The target was a PadR-family transcriptional regulator from Bacillota.

Target sequence: MSTSQMLKGILEGCLLAIISEGEIYGYEMSEKLAKYGFTMASEGSIYPLLIRMQKEGLITSVMKESPSGPKRKYYTLTEKGEEVT

Starting nanobody, numbered sequentially along its chain: QLQLVETGGGLVKPGGSLRLSCVVSGFPLEFYIMAWVRQAPGKELEWVSSILAIFGETYYEDSVKGRFTISTDNAKNTLYLQMSSLKPEDTAVYYCARGDDDDITTVKSYDHWGQGTQVTVSS

Co-folded model of the target and the binder:
Amino acid sequence: MSTSQMLKGILEGCLLAIISEGEIYGYEMSEKLAKYGFTMASEGSIYPLLIRMQKEGLITSVMKESPSGPKRKYYTLTEKGEEVT
Amino acid sequence: QLQLVETGGGLVKPGGSLRLSCVVSGFPLEFYIMAWVRQAPGKELEWVSSILAIFGETYYEDSVKGRFTISTDNAKNTLYLQMSSLKPEDTAVYYCARGDDDDITTVKSYDHWGQGTQVTVSS
């Protein structure tokens, strides 16, 4: 298993845990990872992981209006995603 | 400080092959969505292919599937596009781009771009 594959697994698990706490959008996820000390969120993108988790059926997304800002894409766990967390 | 530099364009005959390269500096391309986007003369930008190098996952626009192969060399921080069975309609400027959105087929999802390299497919 490569170093990249190990980091991918750890970060994926962290993102699933963050999403399991409630509906969240990508910028907020990046901020949470950075606050928890995962510097990879500042040296890479979370979006490859989000695409994969969506493809695996673990998460889904919707666009929502914001009263004071642009529309944002929010992520939530699917039924399958809840089973693995 | 971020820099994406495409090379490898040129003139080829229909049915020919060409490999484009994009050397990336300022960030590790393995951890980002990377793409090739092209613009034919008088046309809008068209997404061609994307790669999530950390997972080895690749995506292609329908018209290039089976003919084009996107890949990376993560140690060299370089993105490639191997083009085969080239057609005149593949004539375009090809751009290397970095994405920051999970909507990979939309050109607006790409926020950092190279200068482009010209590919001309003509008899």
């Amino acid at each position: 298993m490569s170093t990249s594959q190990m980091l991918k697994g750890i970060l994926e698990g962290c993102l699933l845990a963050i999403i399991s706490e409630g509906e969240i959008y990508g910028y907020e996820m990046s901020e949470k990872l950075a606050k928890y000390g995962f510097t990879m969120a500042s040296e890479g993108s979370i979006y490859p992981l989000l695409i994969r988790m969506q493809k695996e059926g673990l998460i889904t997304s919707v666009m929502k209006e914001s009263p004071s800002g642009p529309k944002r894409k929010y992520y939530t766990l699917t039924e399958k995603g809840e089973e693995v967390t | 400080q971020l820099q994406l530099v495409e090379t490898g364009g040129g003139l080829v005959k229909p049915g020919g092959s060409l490999r484009l390269s994009c050397v990336v500096s300022g960030f590790p391309l393995e951890f980002y969505i990377m793409a090739w986007v092209r613009q034919a003369p008088g046309k809008e930008l068209e997404w061609v292919s994307s790669i999530l190098a950390i997972f080895g996952e690749t995506y292609y626009e329908d018209s290039v599937k089976g003919r084009f192969t996107i890949s990376t060399d993560n140690a060299k921080n370089t993105l490639y596009l191997q083009m085969s069975s080239l057609k005149p309609e593949d004539t375009a400027v090809y751009y290397c781009a970095r994405g920051d959105d999970d909507d990979i087929t939309t050109v607006k999802s790409y926020d950092h771009w190279g200068q482009g390299t010209q590919v001309t497919v003509s008899s």

All structures and binding changes described here were predicted computationally, not observed in experiments.

## Variant 1: positions 30 and 33

With Glu30His and Ile33Phe in CDR1, the nanobody was predicted to bind far more weakly than the starting design, which remained the baseline. Binder Glu30 had made no lasting contact, whereas Ile33 lay against target Tyr47, Pro48 and Ile51. A phenyl ring may have been too bulky there, but the variant yielded no reliable complex to inspect.

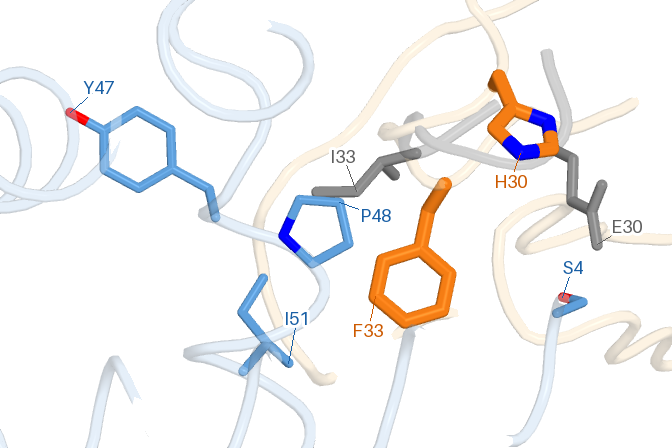
Ile33Phe and Glu30His with target Ser4, Tyr47, Pro48 and Ile51, showing old side chains in gray, new ones in orange and target residues in blue. Here and below, any dashes link polar atoms that lie close in one sampled model; a bond that most other predictions lack is treated as absent in the text.

## Variant 2: positions 54 and 55

The CDR2 edits Ile54Leu and Phe55Tyr were computed to be favorable. Leucine kept the contact with target Lys8. Tyrosine preserved the ring's packing against target Lys8, Pro48, Leu49 and Arg52 and added a hydrogen bond to Glu12. Pairing a hydroxyl with that carboxylate plausibly helped, although neither edit was tested alone.

Elsewhere, binder Phe31 gained contact with target Ser4, while binder Asp101 and Asp102 lost polar links to target Lys73 and Gln54, respectively. This variant became the baseline.

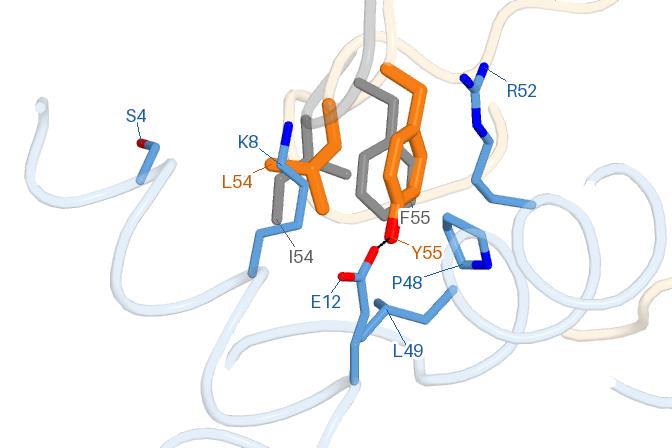
Phe55Tyr and Ile54Leu with target Lys8, Glu12, Pro48, Leu49 and Arg52.

## Variant 3: positions 55 and 103

Tyr55Phe, combined with Asp103Trp in CDR3, was predicted to impair binding and was not kept. The tryptophan rested on target Met63 and Lys73, where aspartate had only grazed the lysine. Binder Phe55, however, could not hydrogen-bond to target Glu12, a loss that may have outweighed the added packing.

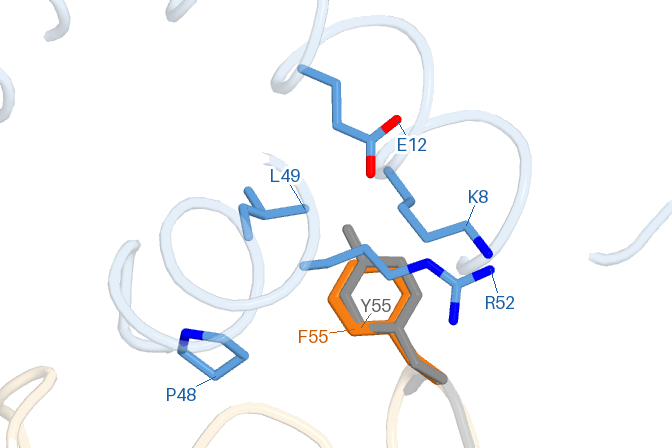
Tyr55Phe with target Lys8, Glu12 and Arg52.

## Variant 4: positions 28 and 57

Pro28Lys and Glu57Asp left predicted binding about the same, and the baseline stood. In CDR1, the lysine gave up proline's marginal contact with target Glu43. In CDR2, aspartate retained glutamate's salt bridges to target Arg52 and Lys55, suggesting that charge mattered more there than side-chain length.

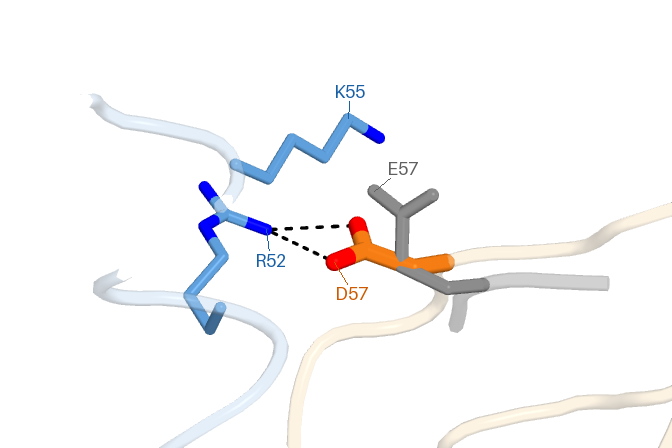
Glu57Asp with target Arg52 and Lys55.

## Variant 5: positions 52, 59 and 102

Together, Leu52Tyr, Tyr59Val and Asp102Met were expected to hurt binding severely and were discarded. Binder Leu52 had covered target Pro48 and Ile51, while binder Tyr59 was peripheral. In CDR3, Asp102 had lain against target Tyr47 and Ile51, with a salt bridge to Lys73 and a hydrogen bond to Tyr75. Crowding at position 52 or loss of those polar bonds could explain why no dependable complex emerged.

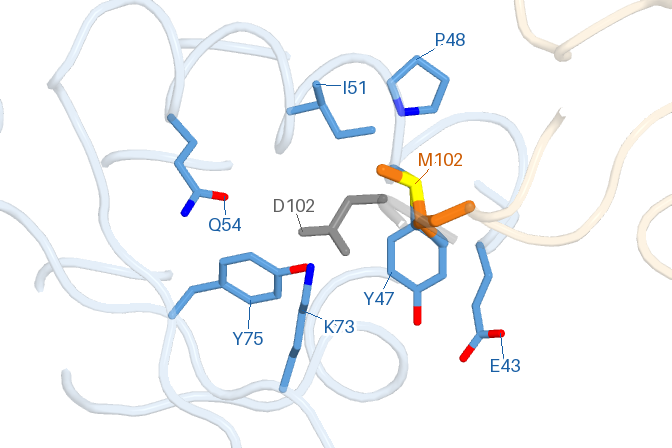
Asp102Met with target Tyr47, Ile51, Lys73 and Tyr75.

## Variant 6: positions 54 and 55

The variant carrying Leu54Phe and Tyr55Phe was far inferior by the score and was dropped. It put a larger side chain beside target Lys8 and removed the hydroxyl that bonded to target Glu12. The two changes may have compounded each other, but the binder's placement was too uncertain to show how.

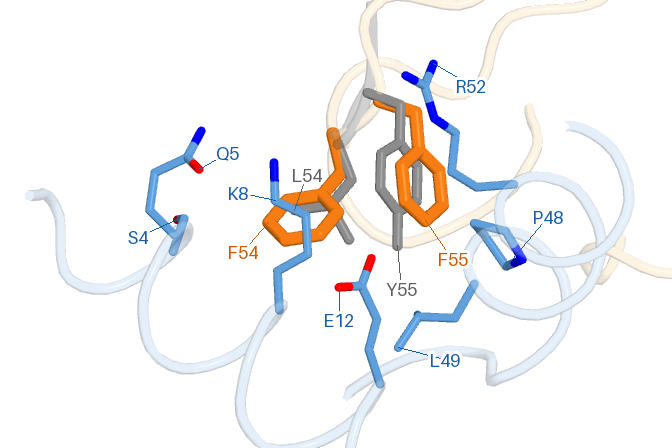
Tyr55Phe and Leu54Phe overlaid on the baseline pose, with target Lys8 and Glu12.

## Variant 7: positions 57 and 102

Glu57Asp with Asp102Arg was computed to be strongly unfavorable, so the baseline was retained. No credible binding mode was found. Because Glu57Asp had been tolerated in variant 4, suspicion fell on the arginine, which replaced the acidic partner of target Lys73 with a long side chain likely to repel it.

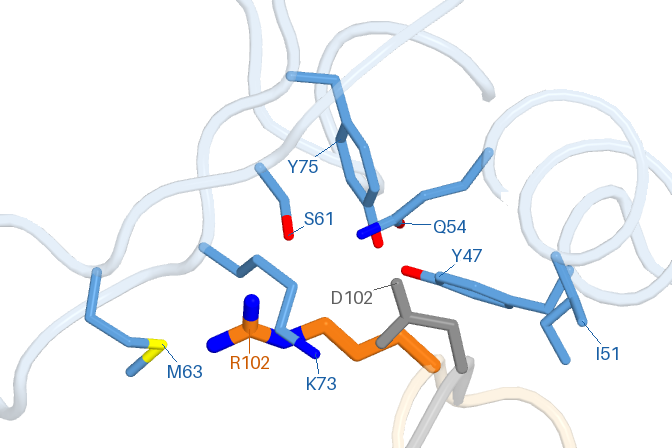
Asp102Arg overlaid on the baseline pose, with target Tyr47, Lys73 and Tyr75.

## Variant 8: positions 31 and 101

After Phe31Leu and Asp101Gly, the nanobody was predicted to bind more weakly, and neither edit was adopted. Binder Leu31 kept the main-chain hydrogen bond to target Ser45 but touched Gly44 in place of Ser4 and Leu7. Binder residue 101 made only glancing contacts before and after, so the lost aromatic packing seemed the likelier cause. A new contact between binder Leu54 and target Ser4 did not make up the difference.

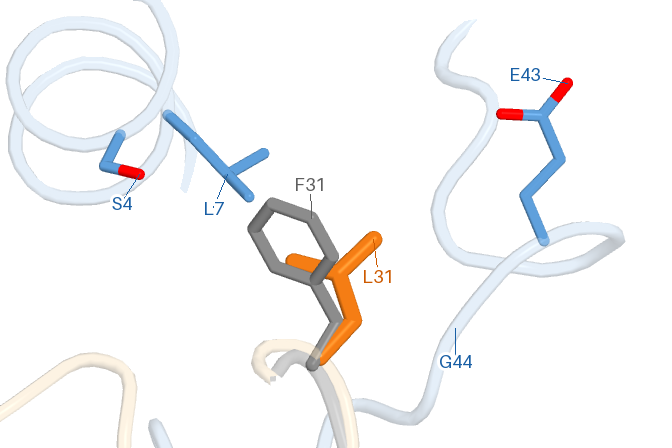
Phe31Leu with target Ser4, Leu7 and Gly44.

## Variant 9: positions 30 and 59

Glu30Asp and Tyr59His were predicted to impair binding greatly and were set aside. Binder Glu30 had only brushed target Ser4, and binder Tyr59 had been similarly loose against target Ile51 and Lys55. These light contacts did not explain so large an effect, and the variant's own geometry was unreliable.

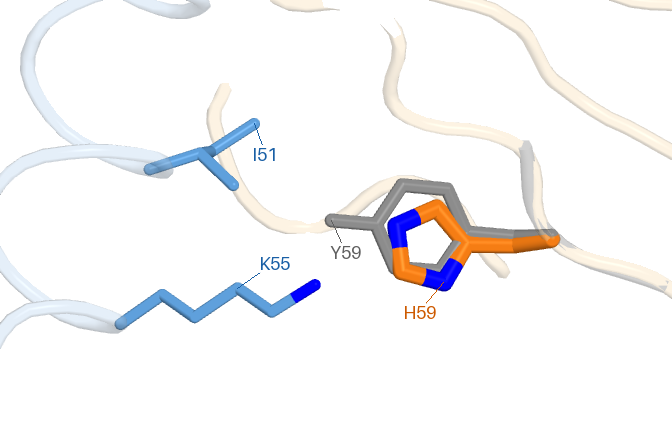
Tyr59His overlaid on the baseline pose, with target Ile51 and Lys55.

## Variant 10: positions 31 and 54

Pairing Phe31Tyr with Leu54Phe gave a variant that was inferior by the score and was not kept. Binder Tyr31 held its backbone bond to target Ser45 but lost the packing on Ser4 and Leu7. Binder Phe54 stayed against target Lys8 and added a backbone hydrogen bond to it, and the two CDR3 polar links lost in variant 2 returned. A decline despite these gains pointed to position 31, where a hydroxyl may have suited the partly nonpolar site poorly.

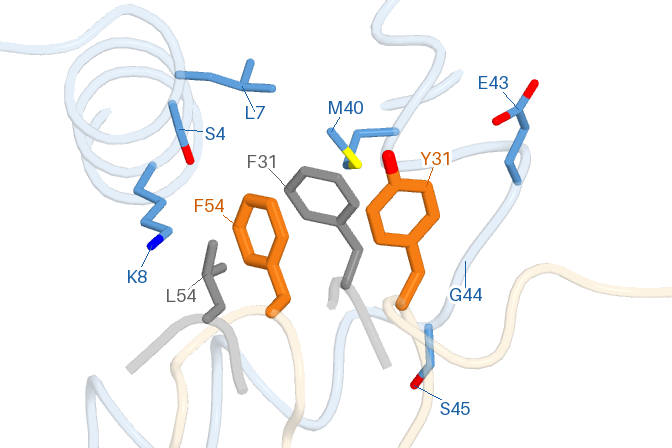
Phe31Tyr and Leu54Phe with target Ser4, Leu7, Lys8 and Ser45.

## Variant 11: positions 32 and 55

Tyr32Glu and Tyr55His were expected to hurt substantially, leaving the baseline unchanged. Binder Tyr32 had lain across target Glu43, Gly44 and Ser45, so glutamate there risked charge repulsion. The smaller histidine may also have fallen short of target Glu12. Without a trustworthy complex, both explanations remained tentative.

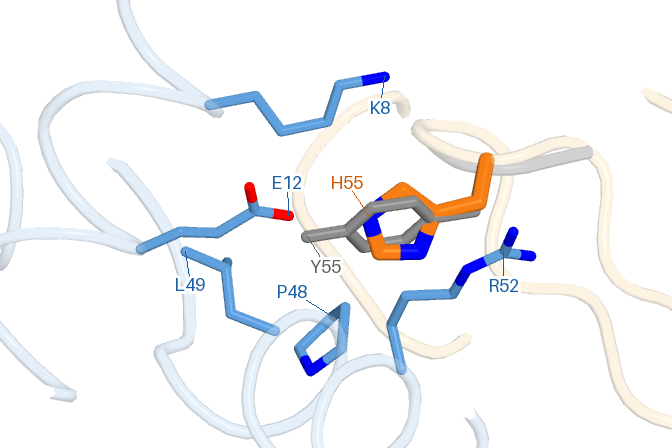
Tyr55His overlaid on the baseline pose, with target Lys8, Glu12 and Arg52.

## Variant 12: positions 54 and 102

A nanobody bearing Leu54Trp and Asp102Val was predicted to bind much more weakly and was rejected. Its position on the target was poorly defined. Valine could not reproduce aspartate's bonds to target Lys73 and Tyr75, and tryptophan may have been too large for leucine's place beside target Lys8.

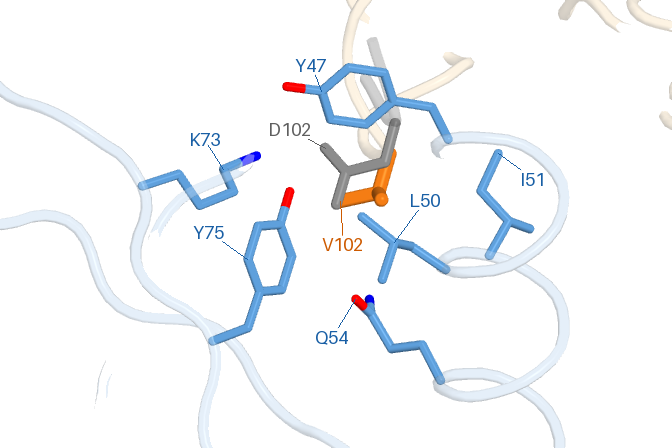
Asp102Val with target Tyr47, Ile51, Lys73 and Tyr75.

## Variant 13: positions 33 and 102

Ile33Leu and Asp102Trp were computed to be highly unfavorable and were not carried forward. The first shifted a side-chain branch against target Tyr47, Pro48 and Ile51, and the second exchanged the charged partner of target Lys73 for a bulky indole. Either could have spoiled the fit, and no convincing complex was available to distinguish them.

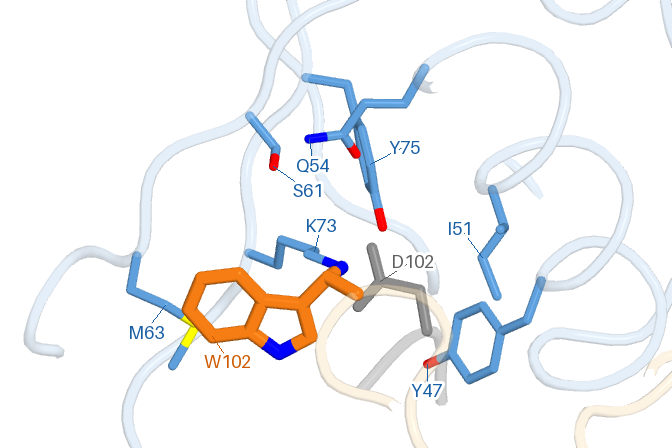
Asp102Trp with target Tyr47, Ile51, Lys73 and Tyr75.

## Variant 14: positions 32, 100 and 101

The combination of Tyr32Phe, Asp100Gly and Asp101Gly was predicted to improve binding and became the baseline. Binder Phe32 stayed on target Gly44 and Ser45 but no longer engaged Glu43. Binder Asp100 had hydrogen-bonded to target Ser45 and leaned on Tyr47, whereas both glycines merely skimmed that tyrosine. Binder Ile104 gained contact with target Ile51, and binder Phe31 lost its backbone bond to target Ser45.

These changes were mostly losses and did not readily explain the result. Removing two negative charges near target Glu43 may have eased repulsion, or the glycines may have let CDR3 settle differently.

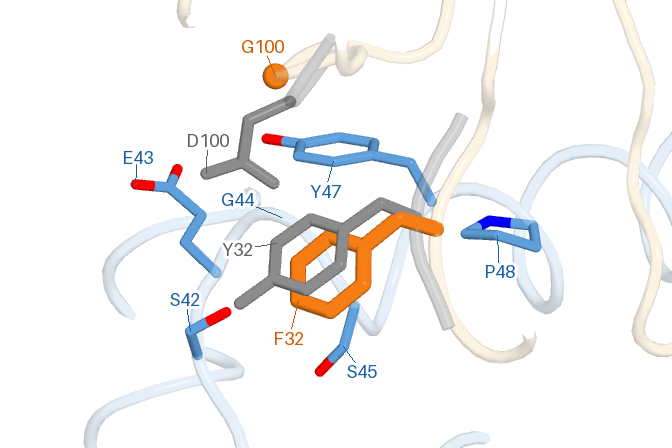
Tyr32Phe and Asp100Gly with target Glu43, Gly44, Ser45 and Tyr47.

## Variant 15: positions 32, 55 and 102

Phe32Ile, Tyr55Asp and Asp102Gly made the design far inferior by the score, and all were discarded. They removed the ring over target Gly44 and Ser45, put an acid in place of the tyrosine near target Glu12, and deleted the side chain that engaged target Lys73 and Tyr75. With all three loops altered and the binding mode unresolved, no single edit could be blamed.

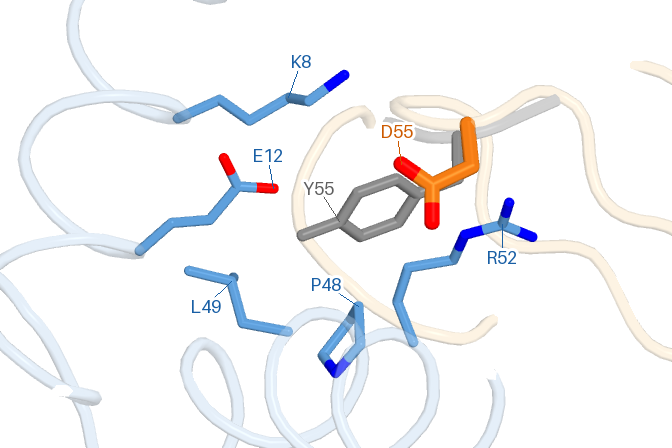
Tyr55Asp overlaid on the baseline pose, with target Lys8, Glu12 and Arg52.

## Variant 16: positions 55 and 100

Tyr55Phe with Gly100Glu was expected to hurt binding, so the baseline held. Phenylalanine again kept most of the packing but lost the bond to target Glu12, and the new glutamate lay against the like-charged target Glu43. Both changes were plausibly costly. Binder Tyr59 gained a hydrogen bond to target Lys55, while binder Asp102 lost its packing against target Tyr47.

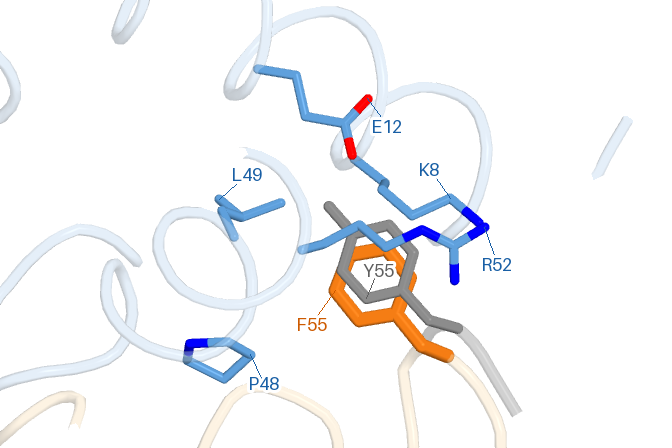
Tyr55Phe with target Glu12, Pro48 and Leu49.

## Variant 17: positions 31 and 59

Phe31Ser and Tyr59Phe were predicted to impair binding sharply and were not retained. Serine was probably too small to replace the ring against target Ser4 and Leu7, although the binder could not be placed reliably. Binder Tyr59 had little contact with the target, yet every variant that changed it fared very poorly, so it could not be dismissed.

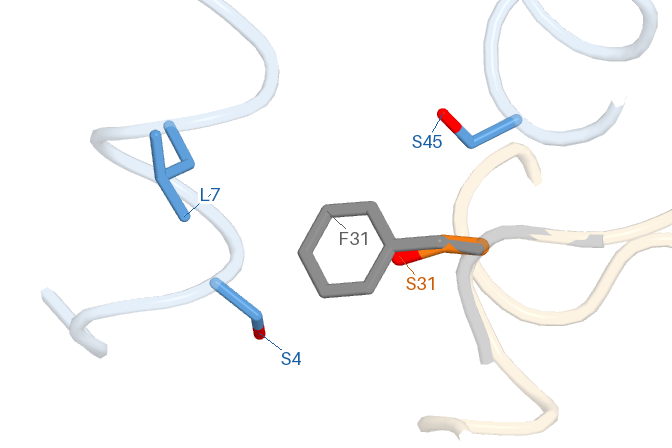
Phe31Ser overlaid on the baseline pose, with target Ser4, Leu7 and Ser45.

## Variant 18: positions 100 and 102

With Gly100Trp and Asp102Pro, the nanobody was predicted to bind more tightly, and both edits entered the baseline. Where glycine had offered almost nothing, tryptophan spread over target Tyr27, Glu43, Gly44 and Tyr47 and hydrogen-bonded to the Ser42 backbone. Proline remained against target Tyr47 and Lys73, but gave up the salt bridge, the Tyr75 hydrogen bond and the Ile51 contact. Binder Pro28, Phe31 and Phe32 also came to rest on target Met40.

The polar bonds of binder Asp102 were therefore dispensable in this setting. Broad aromatic packing may have compensated, perhaps aided by a loop that proline stiffened, but the two edits were not tested separately.

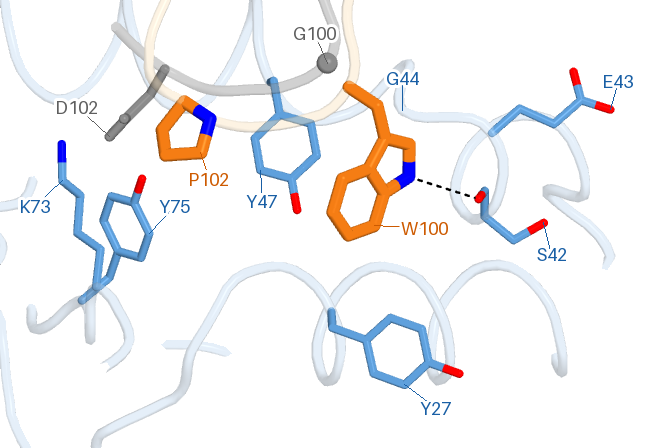
Asp102Pro and Gly100Trp with target Tyr27, Ser42, Tyr47 and Lys73.

## Variant 19: positions 31 and 99

Phe31Tyr and Gly99Ala were computed to be very unfavorable and were dropped. Binder Phe31 had nestled against target Ser4, Leu7 and Met40, where a hydroxyl may have been hard to bury. Binder Gly99 had scarcely reached target Glu43, but an added methyl group could have distorted CDR3. The modelled complex was too uncertain to test either idea.

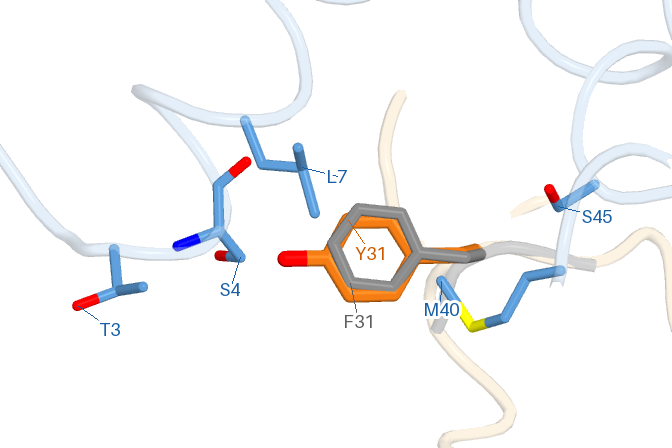
Phe31Tyr overlaid on the baseline pose, with target Ser4, Leu7 and Met40.

## What the predictions favored

Variant 18 was the best design overall and was predicted to bind far more tightly than the start, with a confidently modelled interface. Its net edits were Tyr32Phe, Ile54Leu, Phe55Tyr, Asp100Trp, Asp101Gly and Asp102Pro.

Final sequence: QLQLVETGGGLVKPGGSLRLSCVVSGFPLEFFIMAWVRQAPGKELEWVSSILALYGETYYEDSVKGRFTISTDNAKNTLYLQMSSLKPEDTAVYYCARGWGPDITTVKSYDHWGQGTQVTVSS

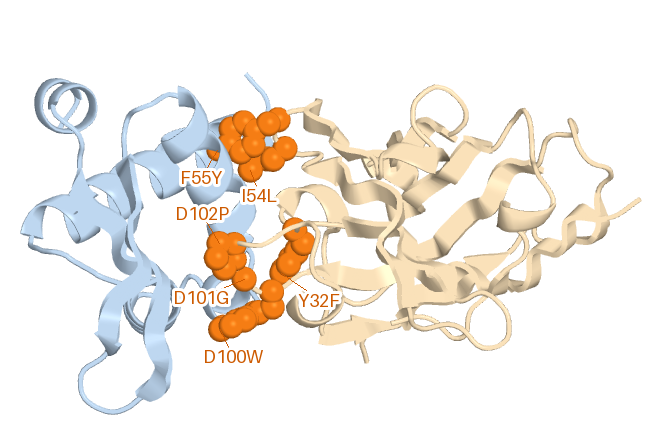
The final complex, with the target in pale blue, the binder in pale orange and side chains that differ from the start as orange spheres.

The predictions favored a largely nonpolar binding surface with a few well-matched polar groups. In CDR1, this meant phenylalanines at 31 and 32 covering target Ser4, Leu7, Met40 and Glu43 to Ser45. Aliphatic binder residues at 33, 52 and 104 met the patch formed by target Pro48 and Ile51. CDR2 was best served by leucine at 54 beside target Lys8, a tyrosine at 55 that both packed and bonded to target Glu12, and an acid at 57 facing target Arg52 and Lys55. In CDR3, the preferred combination was Trp100, Gly101 and Pro102 around target Tyr47, with binder Arg98 forming a salt bridge to target Glu43.

The predictions disfavored replacing binder Phe31 or Tyr55, placing aromatic rings at 33, 52 or 54, and putting acids at 32 or 100 near target Glu43. At 102, only aspartate and proline appeared in well-ranked designs, and changes to binder Tyr59 or Gly99 warranted caution. Because every variant combined edits, these preferences for individual positions remained inferences.